Client: My target is a DUF4440 domain-containing protein from Actinomycetes, and the site is mostly loops, with a little helix and strand. My binder is a nanobody, numbered sequentially along the chain rather than by an antibody scheme.

Target: MSTTEQQNTATDGPPAVQAIARITEAWANNDASAFASVFTEDATMILPGVYVKGREAIAEFMSKGYAGPYRGTRVTGTPVDVRVIGDDLTIVVTEGGVLMPGETEPDVSRRIKATWVVVRRGKSDWQLAAYHNAPAEQSA

Starting binder: EVQLVESGGGLVQAGGSLRLSCVASGINIRNSMMAWYRQPPGNERDWVATIAGDYINYADSVKGRFTVSRDNAKNTLYLQMNSLEPEDTATYYCWDPPYYIWGQGTLVTVSS

Here is the predicted structure of the unmutated complex.
Amino acid sequence: MSTTEQQNTATDGPPAVQAIARITEAWANNDASAFASVFTEDATMILPGVYVKGREAIAEFMSKGYAGPYRGTRVTGTPVDVRVIGDDLTIVVTEGGVLMPGETEPDVSRRIKATWVVVRRGKSDWQLAAYHNAPAEQSA
Amino acid sequence: EVQLVESGGGLVQAGGSLRLSCVASGINIRNSMMAWYRQPPGNERDWVATIAGDYINYADSVKGRFTVSRDNAKNTLYLQMNSLEPEDTATYYCWDPPYYIWGQGTLVTVSS
């Protein structure tokens, strides 16, 4: 009987999913600095028509969004696939979207799928190395 | 391809009104998140208003004076601007966040 590990810990890693929760919480607070802090220093964020590289650039991009059209909004992201790839890398696919004030679900026109590439940078330090989303549907 | 074409700008006296239009093609704007921005001369673009489904929000500087609406049959977004002030002078752009597309803009000049 191994005293180090009773089970293989390579299945569904809570630390990688917790990166998603940190993003959701930062957005709910409309906090661009907190949002960007989830990313690695050299991370990429890709949205339709948008490419942003680097934590500082991500913070600046999000700050403008929270001062404008995303002010007062929240975001959802529900994992629909989690792939653990060794000890230091997890790929998560989410479905979700932006919630306007008072909404509990994103309208179908705002629904997205996203891929999150989450890497371990230290013992317990999991960060988002790449984020990429696309519309899930264009119209009902 | 997605295109946004703004129109309706012009010269207006302070206290006057204008209605701007943004005609979209290549996308269906029904229930989509759409926004108006403006760029005063020599300055960065500022957010003006957002519409997403039934939700509408305005920048504090225009609230009560500007109204956003949408005509789904014409795939057109509108900005009704009332009680215009010289500080409203800017090039006005519509924007579609899912595609991050901007139009060419329409100039509004408010004279005192």

Consultant: Every structure and verdict here comes from computation, not from measured binding. At the start, binder M33, Y37, W47 and W95 gather around target P69, while binder A52 and Y55 lean on target M100. Each step is compared with the parent sequence, the best design up to that point.

Client: What does N31->D do in the binder's CDR1?

Consultant: It is predicted to be harmful. Binder N31 has a backbone hydrogen bond with target S109, and the variant has no reliable pose. Repulsion from nearby target D107 is a possible cause.

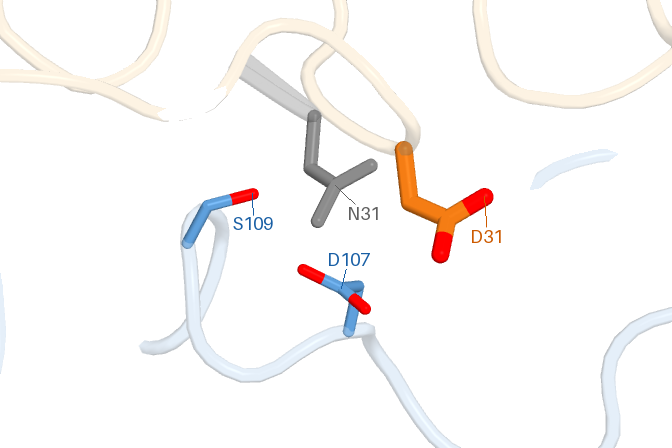
N31->D beside target D107 and S109, with the old side chain gray, the new one orange and target residues blue. These views use one predicted model apiece and draw its polar contacts as dashes; the text counts only contacts that most of the models share.

Client: What about T50->E/A52->R/Y100->L?

Consultant: That set is predicted to be very harmful. In the parent sequence, T50 grazes target P69, A52 rests on target M100, and Y100 lies against target V50 and F61. The variant cannot be placed with confidence. Larger, charged residues may suit proline and methionine neighbours poorly, but no single edit can be blamed.

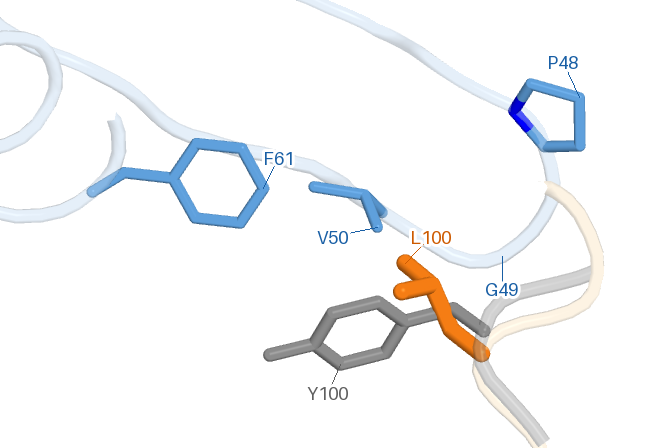
Y100->L, overlaid on the parent's pose, with target P48, G49, V50 and F61.

Client: And the aromatic set A52->F/Y55->W/Y100->W?

Consultant: This too is predicted to be very harmful. All three edits enlarge side chains already touching the target, including binder Y55 on target M100 and P101. Crowding is plausible, though there is no dependable pose to show it.

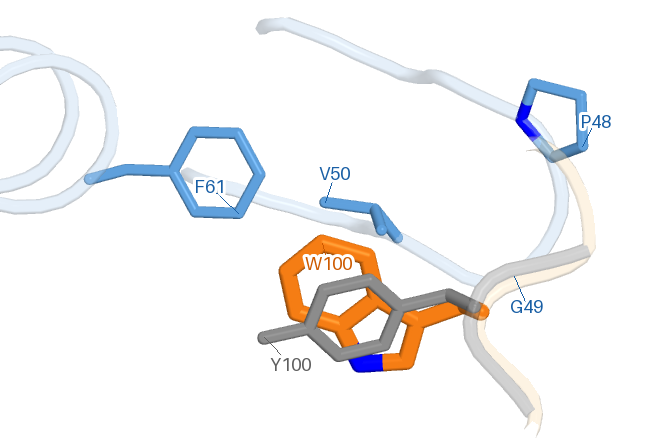
Y100->W, overlaid on the parent's pose, with target P48, G49, V50 and F61.

Client: How does Y100->G in CDR3 fare?

Consultant: It is predicted to be helpful, and the variant becomes the parent sequence. Glycine gives up the ring's contact with target V50 and F61 and only skims target P48 and G49. Binder T50 now meets target P69 while binder W95 leaves it, and binder Y55 gains a hydrogen bond to the backbone of target R71. Removing the ring may let CDR2 settle closer.

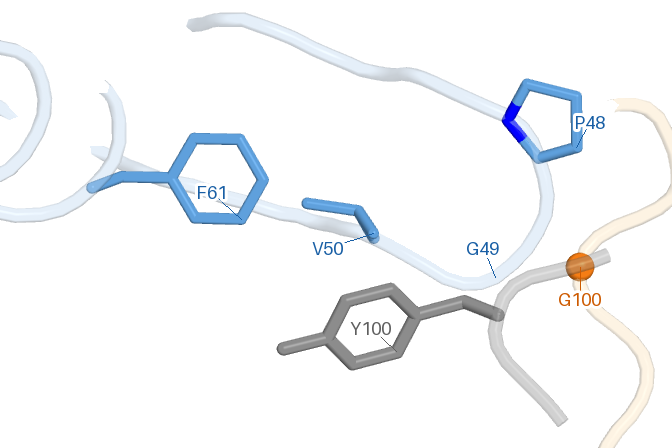
Y100->G with target P48, G49, V50 and F61.

Client: What happens with N31->R/S32->T/Y58->V?

Consultant: The step is predicted to be harmless but no better, so it is not kept. Binder R31 retains the backbone hydrogen bond to target R110, adds one to S109, and forms a salt bridge with target D107. Position 32 still just brushes target S109, and valine preserves position 58's backbone bond to target R71, which needs no ring. That arginine gains a salt bridge with binder D60 but loses its bond to binder Y55, so gains and losses may cancel.

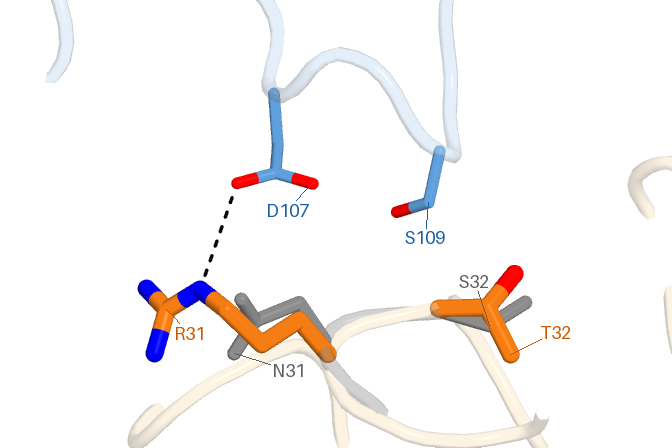
N31->R/S32->T with target D107 and S109.

Client: And P98->I in CDR3?

Consultant: This edit is predicted to be very helpful and is carried forward. Proline only grazes target P48, S109 and P135, whereas isoleucine sits against target R110 and P135. Its branched hydrocarbon probably suits the proline ring and the nonpolar stem of the arginine. Binder W95 also regains target P69, while binder T50 loses it.

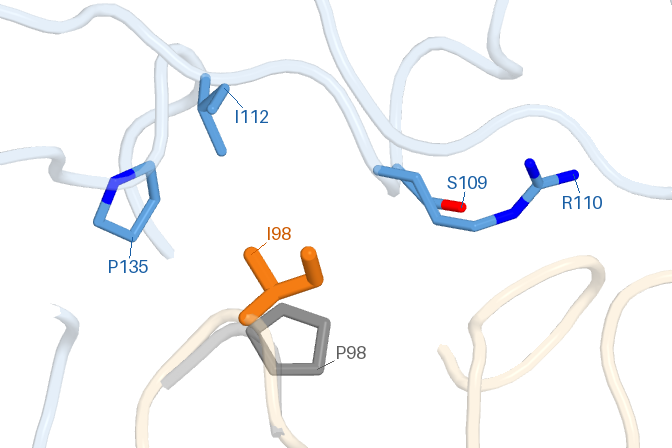
P98->I with target S109, R110, I112 and P135.

Client: What comes of N57->D/P97->A/I98->L?

Consultant: Together they are predicted to be helpful, and all three enter the parent sequence. Binder N57 hardly reaches target R71, but the negative aspartate forms a salt bridge with it. Position 97 stays at the fringe, by target Y70, and leucine keeps the contacts with target R110 and P135. Binder T50 returns to target P69, and binder Y99 gains a hydrogen bond to the backbone of target S139. The charge pair is an appealing explanation, but this step does not isolate it.

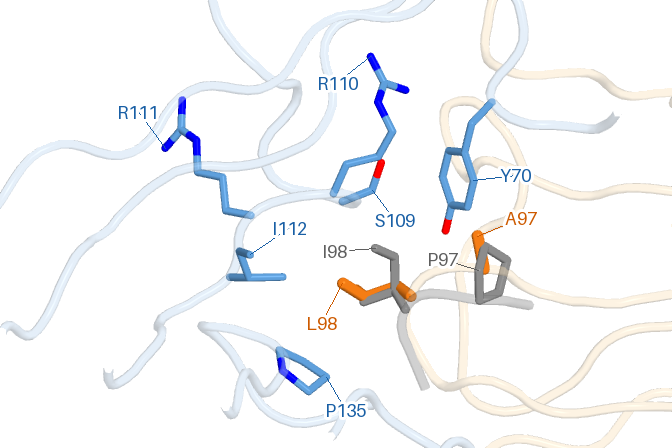
P97->A/I98->L with target Y70, R110 and P135 among the residues drawn.

Client: How about L98->H?

Consultant: The prediction is harmless, with no gain, so leucine stays. Histidine keeps target R110 and P135 and also touches target S109 and R111, hydrogen bonding to their backbones. However, binder Y99 loses its bonds to the backbone of target E137 and S139, and binder M33 leaves target M100. The new contacts appear to come at the expense of old ones.

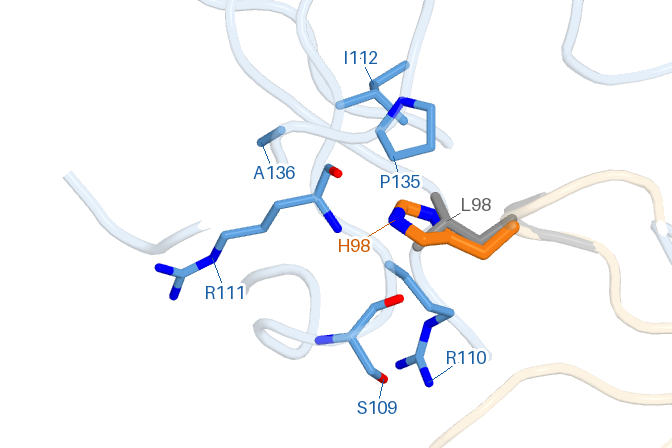
L98->H with target S109, R110, R111 and P135.

Client: What does Y99->K do next door?

Consultant: It is predicted to be harmful. The tyrosine lies on target P135 and S139 and hydrogen bonds to the backbone of E137 and S139. Lysine keeps only the P135 contact, suggesting that a flexible, charged chain cannot hold the target's tail as the tyrosine does.

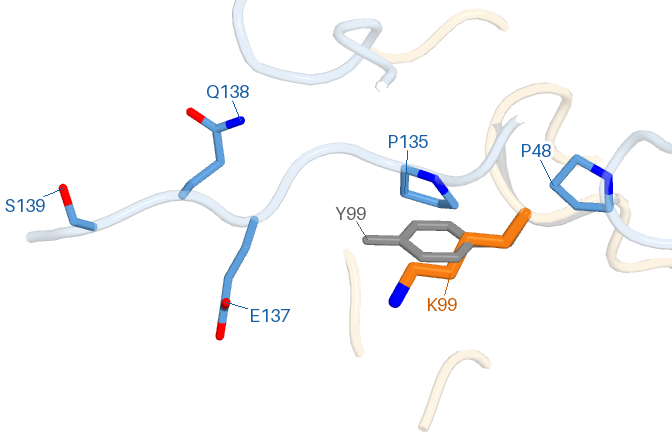
Y99->K with target P135, E137, Q138 and S139.

Client: And L98->F?

Consultant: Phenylalanine is predicted to be very harmful. It keeps leucine's partners, target R110 and P135, and adds R111 and I112, so the contacts do not explain the result. The ring may fit awkwardly, although the smaller, polar ring of histidine is tolerated.

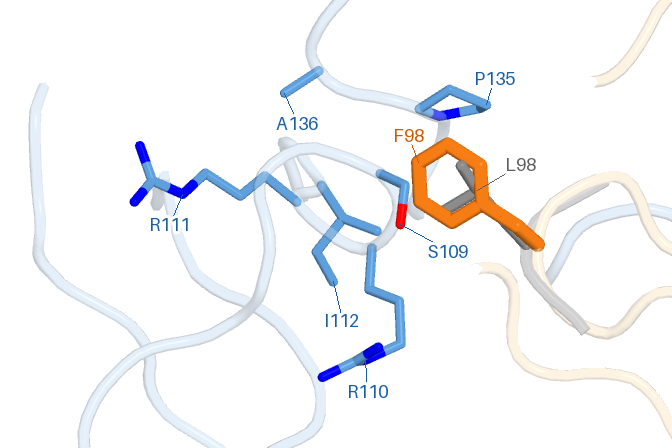
L98->F with target R110, R111, I112 and P135.

Client: What about G26->K in CDR1?

Consultant: That edit is predicted to be harmless, with no advantage, and glycine remains. A hydrogen bond between the backbones of binder G26 and target A140 gives way to glancing contact with target S139 and A140. Binder K63 also ceases to sit near the like-charged target R71. Either these effects offset each other or neither matters much.

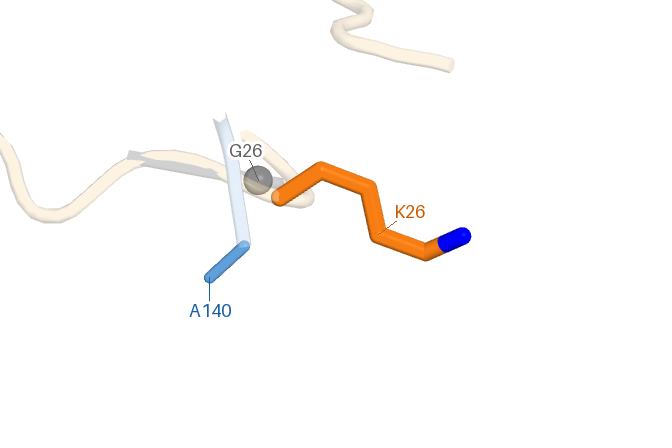
G26->K with target A140.

Client: How does S32->N/T50->L/Y55->F turn out?

Consultant: The combination is predicted to be very harmful. Binder position 32 remains marginal, and L50 touches target P69 as threonine does. Binder F55 still covers target M100 and P101 but, lacking the hydroxyl, loses the bond to the backbone of target R71. Binder Y99 also loses its bonds to the target's tail. These losses may explain the drop, though the edits cannot be separated.

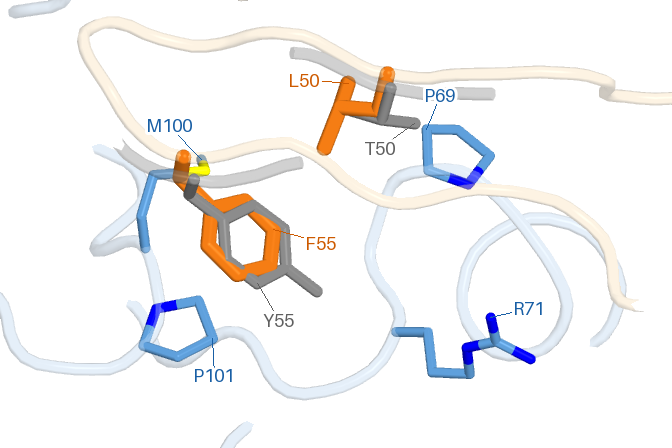
T50->L/Y55->F with target P69, R71, M100 and P101.

Client: And W95->Y by itself?

Consultant: It is predicted to be very harmful. Tryptophan rests on target P69, while tyrosine finds no lasting contact. Hydrogen bonds also vanish between binder N31 and target D107, and between binder Y99 and target E137 and S139. The larger ring therefore seems to help position the wider interface.

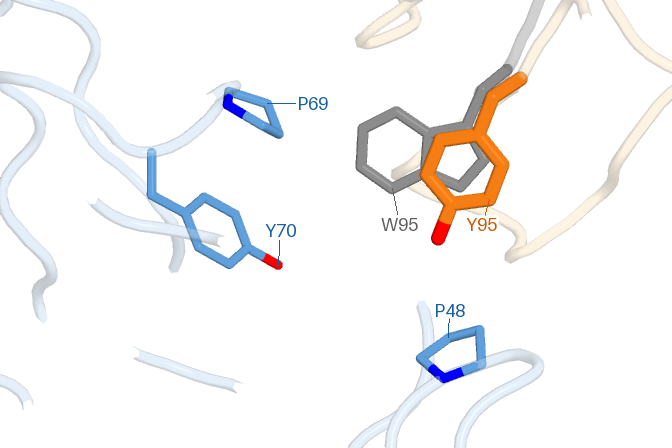
W95->Y with target P48, P69 and Y70.

Client: What of W95->F/L98->I/Y99->M?

Consultant: Very harmful is again the prediction. Binder F95 has no stable partner, I98 holds target R110 but not P135, and M99 touches target P135 without tyrosine's hydrogen bonds. Binder T50 slips off target P69 as well. Since isoleucine serves well at 98 in an earlier parent sequence, the other two edits are the likelier causes.

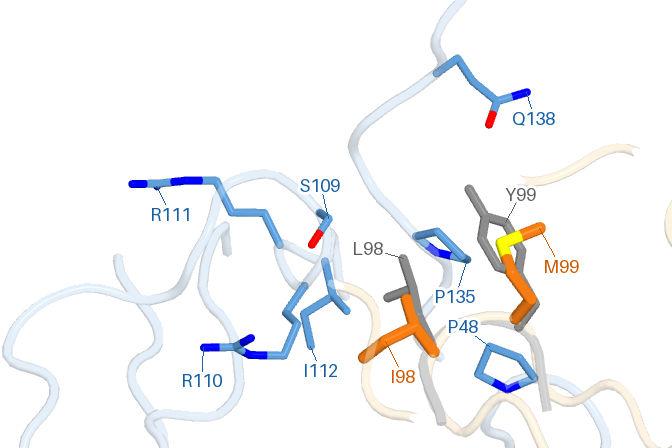
L98->I/Y99->M with target R110, P135, Q138 and their neighbours.

Client: What does N31->T/Y55->L/D57->R give?

Consultant: This step is predicted to be very harmful. Binder T31 retains asparagine's contacts with target D107, S109 and R110 and adds a hydrogen bond to S109. Binder L55 stays on target M100 and P101 but loses the bond to the backbone of target R71. Binder R57 bonds to that backbone, yet replaces the salt bridge with two positive charges side by side. Repulsion plausibly contributes, even though binder K63 is no longer near that arginine, but no edit is tested alone.

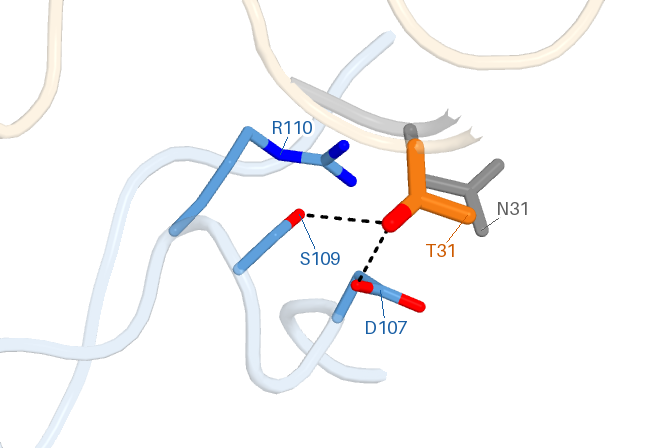
N31->T with target D107, S109 and R110.

Client: Which design comes out best overall?

Consultant: The one carrying N57->D/P97->A/P98->L/Y100->G relative to the start. It is predicted to be far better than the starting binder, and its interface is modelled with confidence.

Best design: EVQLVESGGGLVQAGGSLRLSCVASGINIRNSMMAWYRQPPGNERDWVATIAGDYIDYADSVKGRFTVSRDNAKNTLYLQMNSLEPEDTATYYCWDALYGIWGQGTLVTVSS

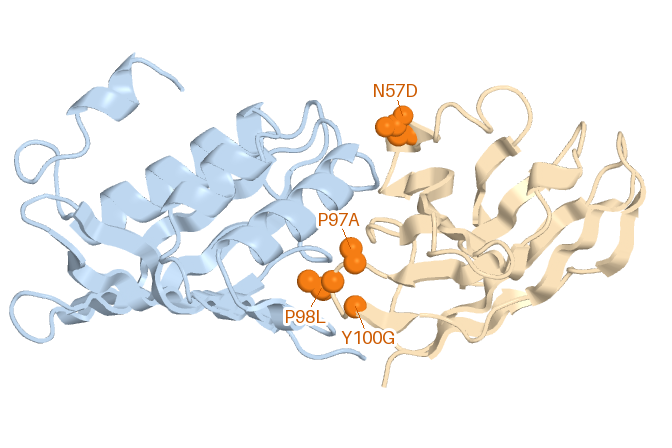
The whole final complex, with the target pale blue, the binder pale orange and side chains that differ from the start as orange spheres.

Client: So what does this target want from a binder?

Consultant: The predictions favor a largely aromatic cradle for target P69, built from binder M33, Y37, W47, T50 and W95, with tryptophan specifically at 95. They favor leucine or isoleucine at binder 98 against target R110 and P135, with histidine tolerated, and tyrosine at 99 to bond with the backbone of the target's tail. At binder 100, glycine is preferred to tyrosine.

On evidence from combined edits, they also favor a small binder residue at 52 beside target M100, tyrosine at 55 for both packing and hydrogen bonding, and aspartate at 57 facing target R71. Asparagine at binder 31 suits the target loop from D107 to R110.

They argue against aspartate at binder 31, smaller rings at 95, phenylalanine at 98, lysine at 99 and, less certainly, bulk at 50 or 52 and positive charge at 57. Added contacts alone do not reliably improve the prediction, particularly when existing hydrogen bonds are lost elsewhere.